The target is a polymerase nucleotidyl transferase domain-containing protein from Lentisphaerota, possibly a single domain: MCQLDRLQLLKAEIRRIAHRHHVSRIFVFGSCARREETPESDIDFLAEFNDNASLFDQIGMQQALSDMLKCKVDVIPSTSLSDPDFGAGVQKDMVAL

The starting binder is a nanobody, numbered sequentially along its chain: QVQLQESGGGLVQAGGSLRLSCAASGRTFSIVDFAWFRQTPGKEREFVAAIRWSDGDTLYADSVKGRLTISRGNAKNTVSLQMNVLKPDDTAVYYCAAAAGVASRNYRYWGQGTQVTVSS

Predicted structure:
Amino acid sequence: MCQLDRLQLLKAEIRRIAHRHHVSRIFVFGSCARREETPESDIDFLAEFNDNASLFDQIGMQQALSDMLKCKVDVIPSTSLSDPDFGAGVQKDMVAL
Amino acid sequence: QVQLQESGGGLVQAGGSLRLSCAASGRTFSIVDFAWFRQTPGKEREFVAAIRWSDGDTLYADSVKGRLTISRGNAKNTVSLQMNVLKPDDTAVYYCAAAAGVASRNYRYWGQGTQVTVSS
């Protein structure tokens, strides 16, 4: 089972963690979203944080997802999409959970 | 503007303890989180611990859980890092950081760092 399929099976749990950290929508991007991951690949999440969120929530969500999924997780805020080098690639490949 | 000043670093034997302190001054009412990071030469700055100022909730890197404790300090607008059972791998420059205002993707304010050296 690939990571993207695994994440879809766990999306209720992932959304619960996201809401605890003031995230309205969560997406997968990078190699997992393209189904190109290796066993060593990180899982890249893009998160839409609400206005009351802080870096505490970004770090806390990253740790909670990593603990639940038993692998390295990066949580990137959706405001990073405004960076032209980052945003163009991510918007093309990201998958909603 | 917020200014951060770390103190409490130094030389300690492995297994020993240190207490770092970070004092904030300036427009401190806007601070929402404090954090500690550390850095060794040639490596990227590493997250250590964070505290949400509104409710005192805390987060820790896995490498320091159970040994390091972030808390509010005794003085106003001060955060502490109690460091117990120190290992040589804990040797680093420790930076205090603060996030301010509405949701920020980076810590906006940083101290100049305090050296912690753990000898065997």

The target's site comprises helix residues L55, F56, Q58, I59, G60, Q63, D67 and T79, strand residues F49 and P77, and a loop from D51 to S54. Initially, the binder gathers D33, A50, R52, D57 and L59 around target F56, while its CDR3 loop reaches target F49, D51, L55 and P77. Every structure and binding outcome here is computed, not measured.

Each candidate is made from the current lead, initially the starting binder, and compared with it.

Is a candidate with G to S at position 101, in CDR3, a better binder, a worse one, or the same?

Prediction: The same. Neither residue makes steady contact with the target, so the added hydroxyl apparently finds no partner. The lead stands.

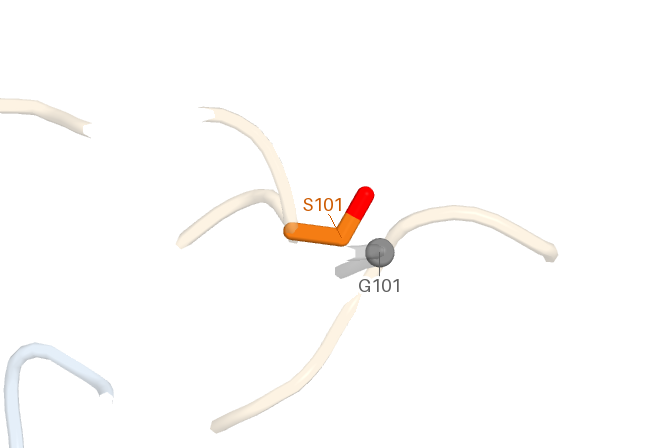
G to S at position 101, with no target residue near enough to draw; close-ups show old side chains in gray, new ones in orange and target residues in blue. Dashes in these pictures mark polar contacts in a single prediction; the discussion ignores those that don't recur across predictions.

True or false: T to G at position 58 with L to E at position 59, both in CDR2, weakens binding.

Prediction: True, and both are dropped. Binder T58 only grazes target F56, but L59 rests against target F56, I59 and G60. The candidate has no reliable pose. A charge on this nonpolar patch may be costly, though glycine could also loosen the loop.

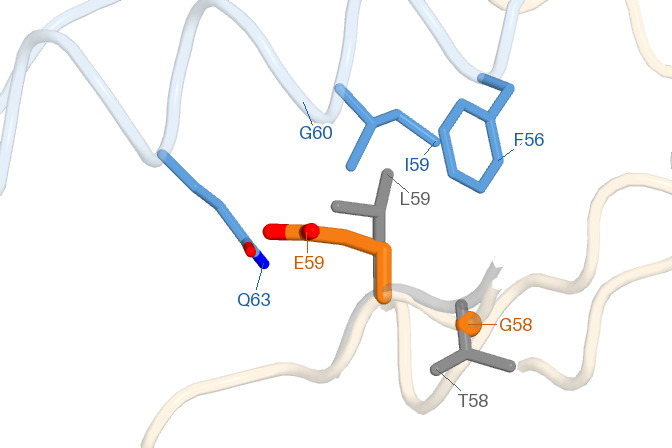
The edits at 58 and 59, overlaid on the earlier pose near target F56, I59, G60 and Q63.

Would R to Y at position 52, in CDR2, impair recognition of the target?

Prediction: Yes, so R52 stays. This arginine lies against target F56 and forms a salt bridge with the target's D57. Tyrosine cannot supply that positive charge, a plausible reason for the decline, although its placement is uncertain.

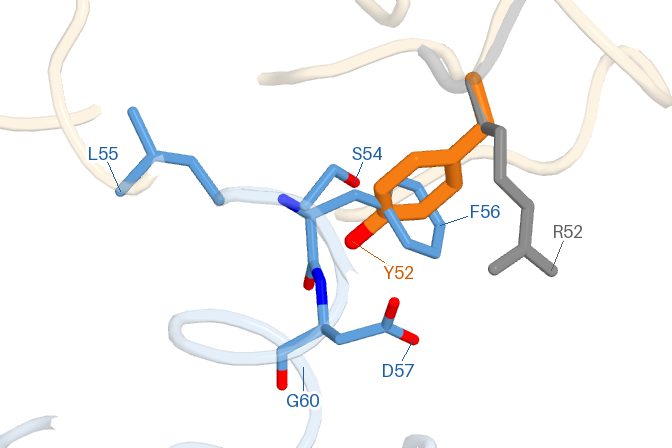
R to Y at position 52, overlaid on the earlier pose near target S54, F56 and D57.

Does D to N at position 33, in CDR1, leave binding increased, decreased or unchanged?

Prediction: Decreased, and D33 stays. The aspartate hydrogen-bonds to target S54 and touches target F56. Asparagine is similar in size but neutral, and yields no dependable pose, suggesting that the carboxylate matters as a hydrogen-bond acceptor.

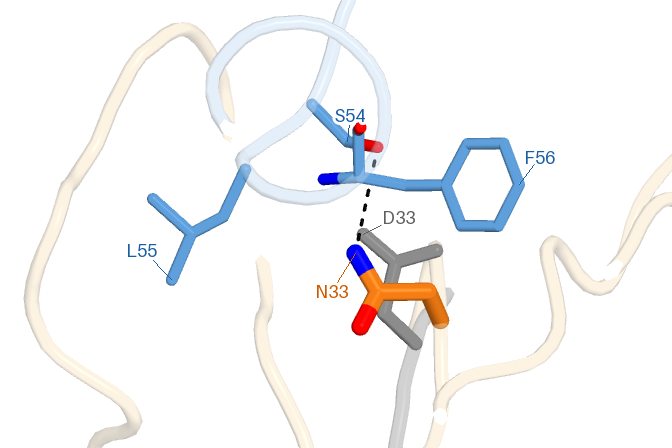
D to N at position 33, beside target S54, L55 and F56.

With R to H at position 52 and D to T at position 57, both in CDR2, is binding better, worse or the same?

Prediction: Worse, and neither is kept. Both original residues flank target F56. Histidine is shorter than arginine and mostly neutral, so it probably forfeits the salt bridge to the target's D57. With the pose unresolved, threonine's share is unknown.

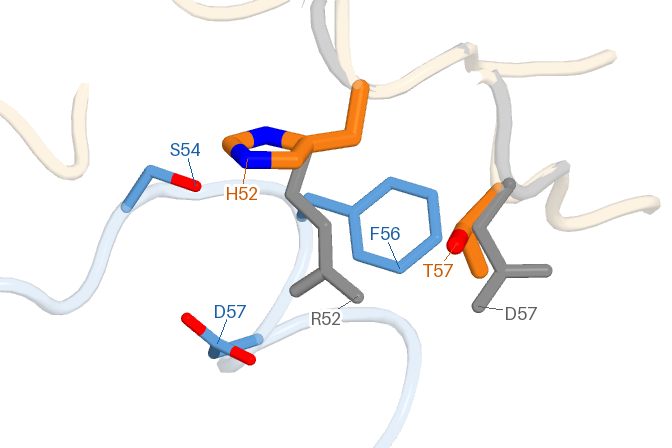
The edits at 52 and 57, overlaid on the earlier pose near target S54, F56 and D57.

True or false: D to N at position 33 with A to G at position 103, in CDR3, weakens binding.

Prediction: True, so the lead holds. Glycine removes the methyl group that meets target D51, and no trustworthy pose emerges. The asparagine is already unfavorable alone, so glycine evidently fails to rescue it.

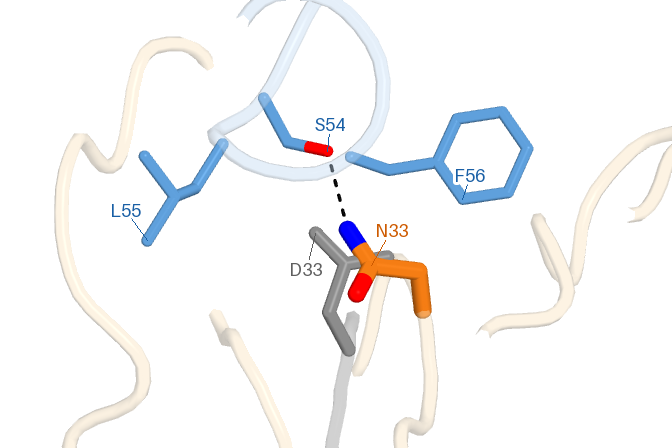
D to N at position 33 in this paired candidate, with target S54, L55 and F56.

S to G at position 104, in CDR3, would impair recognition. Is that true?

Prediction: No, recognition stays steady, and the edit is not adopted. Binder S104 merely brushes target S54 and L55, and glycine makes no lasting contact, so little seems to be lost.

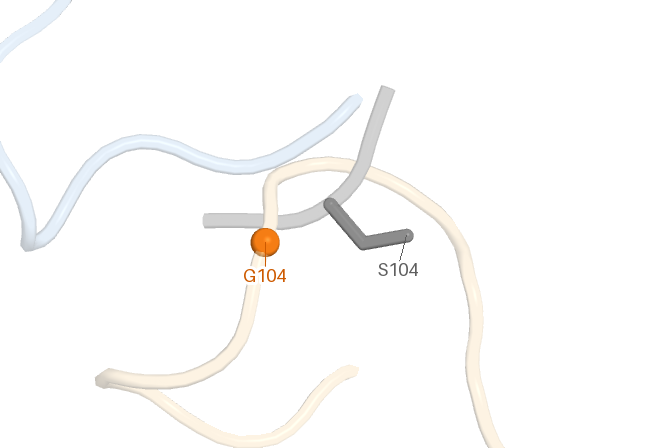
S to G at position 104, with no target residue within drawing range.

How should L to R at position 59 be classified: binding increased, decreased or unchanged?

Prediction: Decreased, and leucine stays. Its contacts with target F56, I59 and G60 give way to an uncertain pose. Candidates with either charge here fare worse, consistent with a patch that prefers a nonpolar partner.

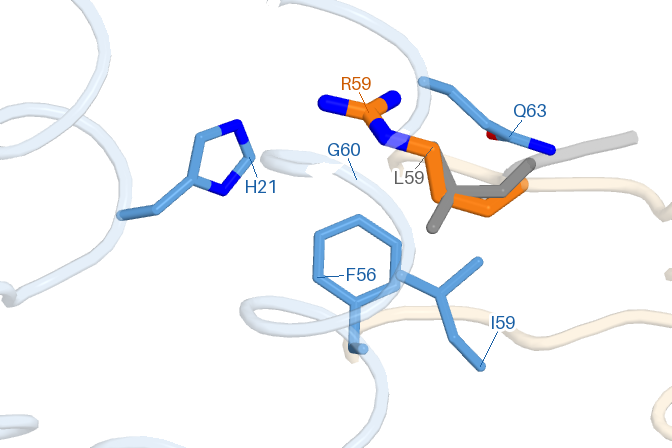
L to R at position 59, near target F56, I59, G60 and Q63.

Is N to W at position 106, in CDR3, better for binding, worse or the same?

Prediction: About the same, and the lead is retained. Binder N106 hardly reaches target L55. The tryptophan candidate cannot be placed with confidence, so the tie is doubtful evidence that a large ring fits.

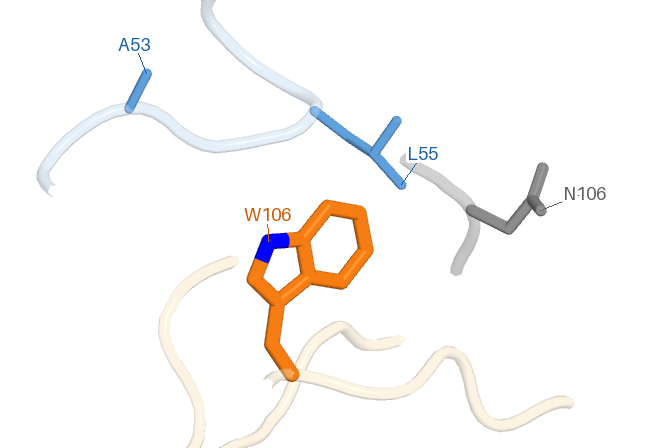
N to W at position 106, overlaid on the earlier pose near target A53 and L55.

True or false: R to L at position 108, in CDR3, makes a weaker binder.

Prediction: False, it makes a stronger one, which becomes the current lead. Neither residue steadily touches the target, so direct contacts do not explain the gain, but the pose shifts. Binder D33 trades its hydrogen bond with target S54 for one with the backbone of target L55, and packs against that leucine. Binder R52 loses its salt bridge, binder D57 leaves target F56, and binder E44 approaches the like-charged target D74.

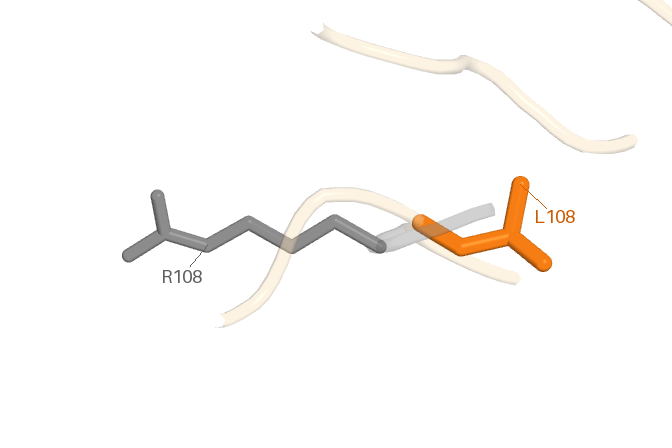
R to L at position 108, with the old binder overlaid on the new pose and no target residue close enough to draw.

Would D to Q at position 33 with V to T at position 102, in CDR3, impair recognition?

Prediction: Yes, severely, and both are discarded. In the current lead, D33 bonds to the backbone of target L55, while V102 nestles against target F49, A53, S54 and Q58 and makes a backbone-to-backbone hydrogen bond with A53. The candidate has no credible pose. Either losing the carboxylate or making position 102 polar could be responsible.

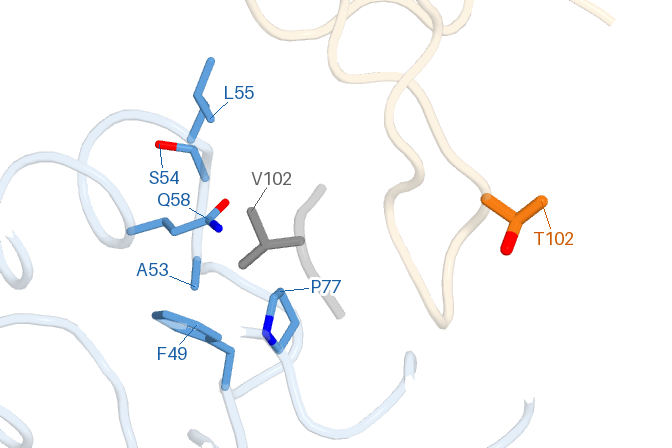
V to T at position 102, overlaid on the earlier pose among target F49, A53, S54, L55, Q58 and P77.

Is binding increased, decreased or unchanged by V to L at position 102?

Prediction: Unchanged, so valine stays. Leucine keeps the same packing partners and backbone bond, suggesting room for a slightly larger aliphatic group. Binder D33 regains its bond to target S54, while binder Y107 loses one to target Q58.

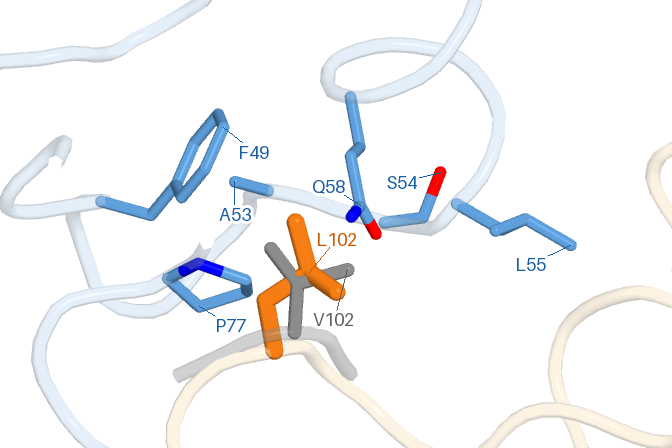
V to L at position 102, among target F49, A53, S54, L55, Q58 and P77.

Does A to P at position 50, in CDR2, with S to G at position 104 make binding better, worse or the same?

Prediction: Far worse, and neither carries forward. Binder A50 sits against target F56, whereas S104 now only skims target T79. No reliable pose results. Glycine alone is neutral in the starting design, so suspicion falls on proline distorting the backbone, though it is never tried alone.

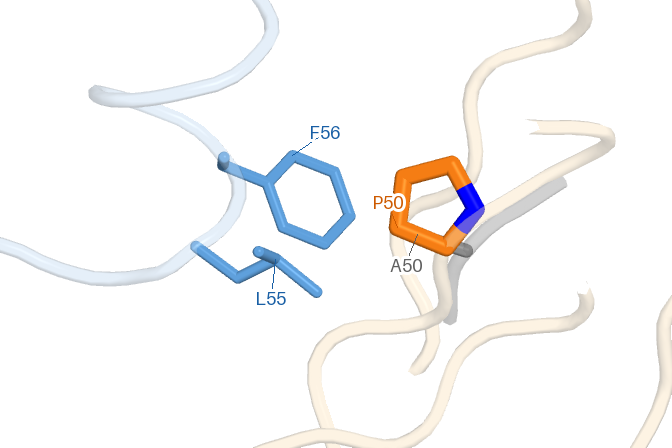
A to P at position 50, overlaid on the earlier pose beside target L55 and F56.

True or false: G to R at position 101 with V to I at position 102 weakens binding.

Prediction: False, binding becomes far stronger, and this is the new current lead. Where glycine scarcely reaches target A53, R101 lies against target N52 and hydrogen-bonds to its backbone. I102 keeps valine's backbone bond and its packing on target F49, A53 and S54, exchanging Q58 for the nonpolar P77.

Elsewhere, binder D33 gains bonds to target S54 and the F56 backbone but stops packing on L55. Binder D57 returns to target F56 as binder A50 leaves it, and binder E44 moves clear of target D74. A firmer grip on the target's loop is a plausible explanation, but neither edit can be credited alone.

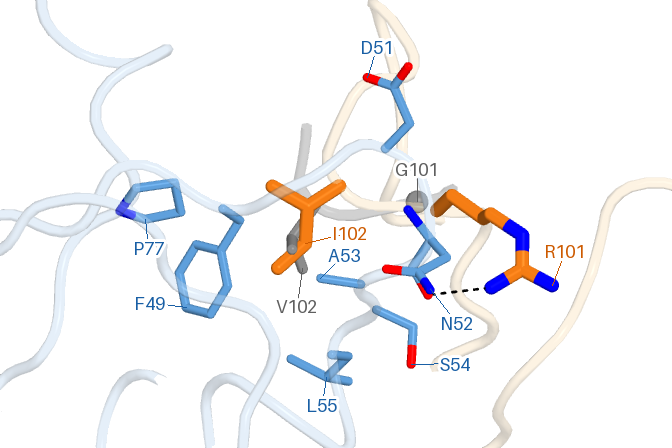
The edits at 101 and 102, with target F49, N52, A53, S54 and P77.

L to F at position 108 would impair recognition. Is that true?

Prediction: True, and leucine remains. In the current lead, L108 now rests on target L55. Phenylalanine does too, but binder Y107 loses its hydrogen bond to target Q58, perhaps because the larger ring displaces its neighbor.

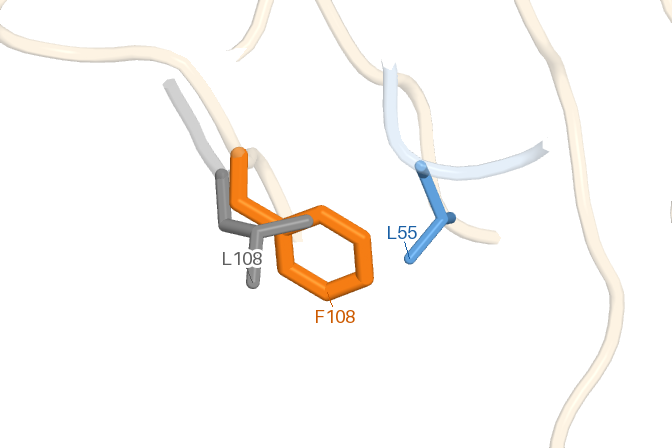
L to F at position 108, beside target L55.

Does I to F at position 102 leave binding increased, decreased or unchanged?

Prediction: Greatly decreased, so isoleucine stays. Phenylalanine retains none of its steady contacts, probably being too bulky for the space by target F49 and P77. Binder R101 and N106 gain bonds to the backbone of target A53, but the bond from binder Y107 to target Q58 disappears.

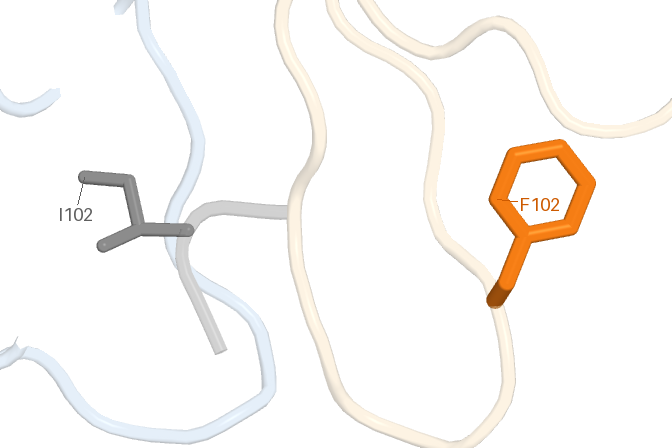
I to F at position 102, with the old binder overlaid on the new pose and no target residue near enough to show.

Is I to T at position 102 better for binding, worse or the same?

Prediction: Far worse, and it is dropped. Threonine branches like isoleucine yet makes no steady contact, suggesting that this spot needs nonpolar bulk. Binder A99 leaves target L55, and binder Y107 loses its bond to target Q58. New bonds from binder R101 to the backbone of target D51 and A53 do not compensate.

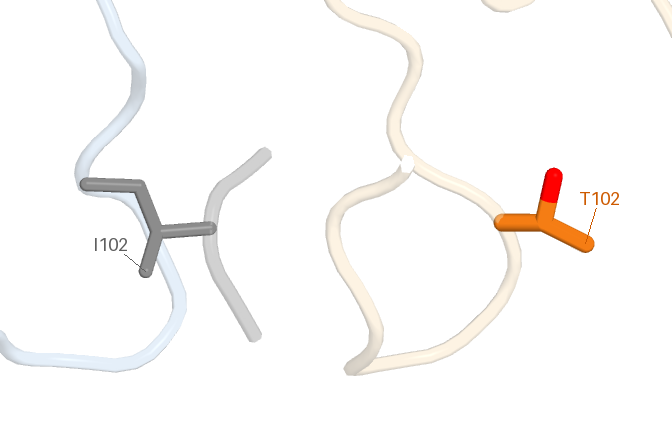
I to T at position 102, with the old binder overlaid on the new pose and no target residue in drawing range.

True or false: V to Y at position 32, in CDR1, with I to A at position 102 weakens binding.

Prediction: True, greatly, and the lead holds. Binder V32 just brushes target S54, and tyrosine finds no steady partner. Alanine only grazes target D51 and A53, while binder D33 and Y107 lose bonds to target L55 and Q58, respectively. Alanine is probably too small, though tyrosine may contribute.

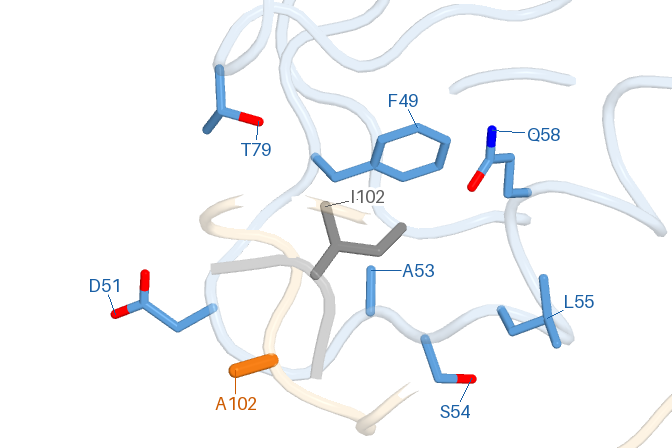
I to A at position 102, near target F49, D51, A53 and S54.

Would L to F at position 59 with Y to R at position 107, in CDR3, impair recognition?

Prediction: Yes, severely, and neither is kept. The edits replace the leucine against target F56 and I59 and the tyrosine bonded to target Q58. Without a dependable pose, crowding by the ring cannot be distinguished from loss of that bond.

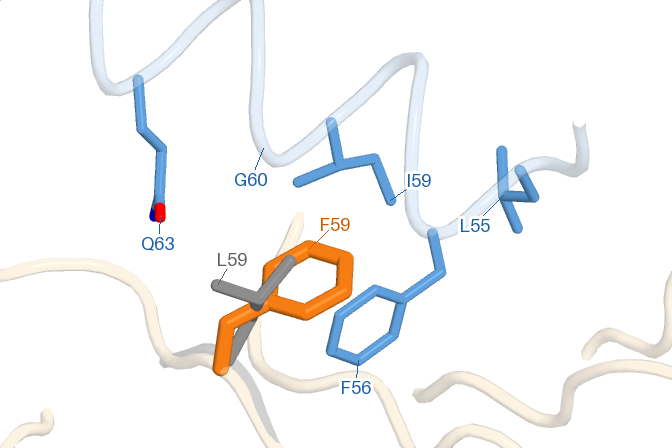
L to F at position 59, overlaid on the earlier pose near target F56, I59, G60 and Q63.

The best design overall carries G to R at position 101, V to I at position 102 and R to L at position 108: QVQLQESGGGLVQAGGSLRLSCAASGRTFSIVDFAWFRQTPGKEREFVAAIRWSDGDTLYADSVKGRLTISRGNAKNTVSLQMNVLKPDDTAVYYCAAAARIASRNYLYWGQGTQVTVSS

It is predicted to bind far better than the start, with moderate confidence in the modelled interface.

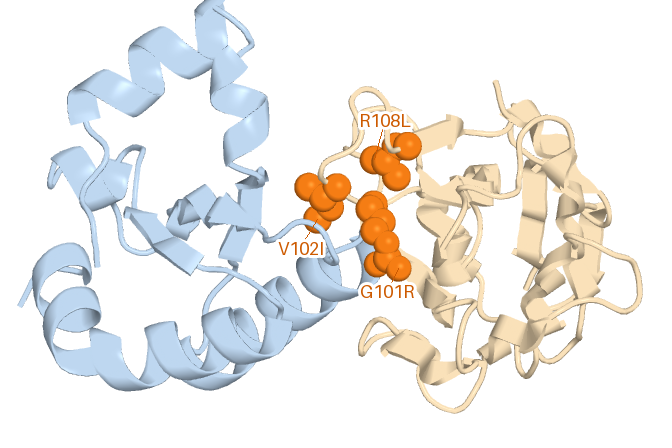
The final complex, with the target pale blue, the binder pale orange and the changed side chains as orange spheres.

The predictions favor a binder that covers the target's nonpolar helix face and grips the adjoining loop. On the helix, they favor aspartate at binder position 33, bonding to target S54 and the backbone of L55 and F56, arginine at 52 against target F56, and leucine at 59 against target F56 and I59. Leucine at 108 suits target L55, and binder Y107 supplies a bond to target Q58. At the loop, they favor arginine at 101, reaching target N52, paired with a medium aliphatic residue at 102, here isoleucine against target F49 and P77.

They disfavor asparagine at 33, tyrosine at 52, charge at 59, phenylalanine at 102 or 108, and threonine at 102. Proline at 50 and alanine at 102 also look risky, although each appears only alongside another edit.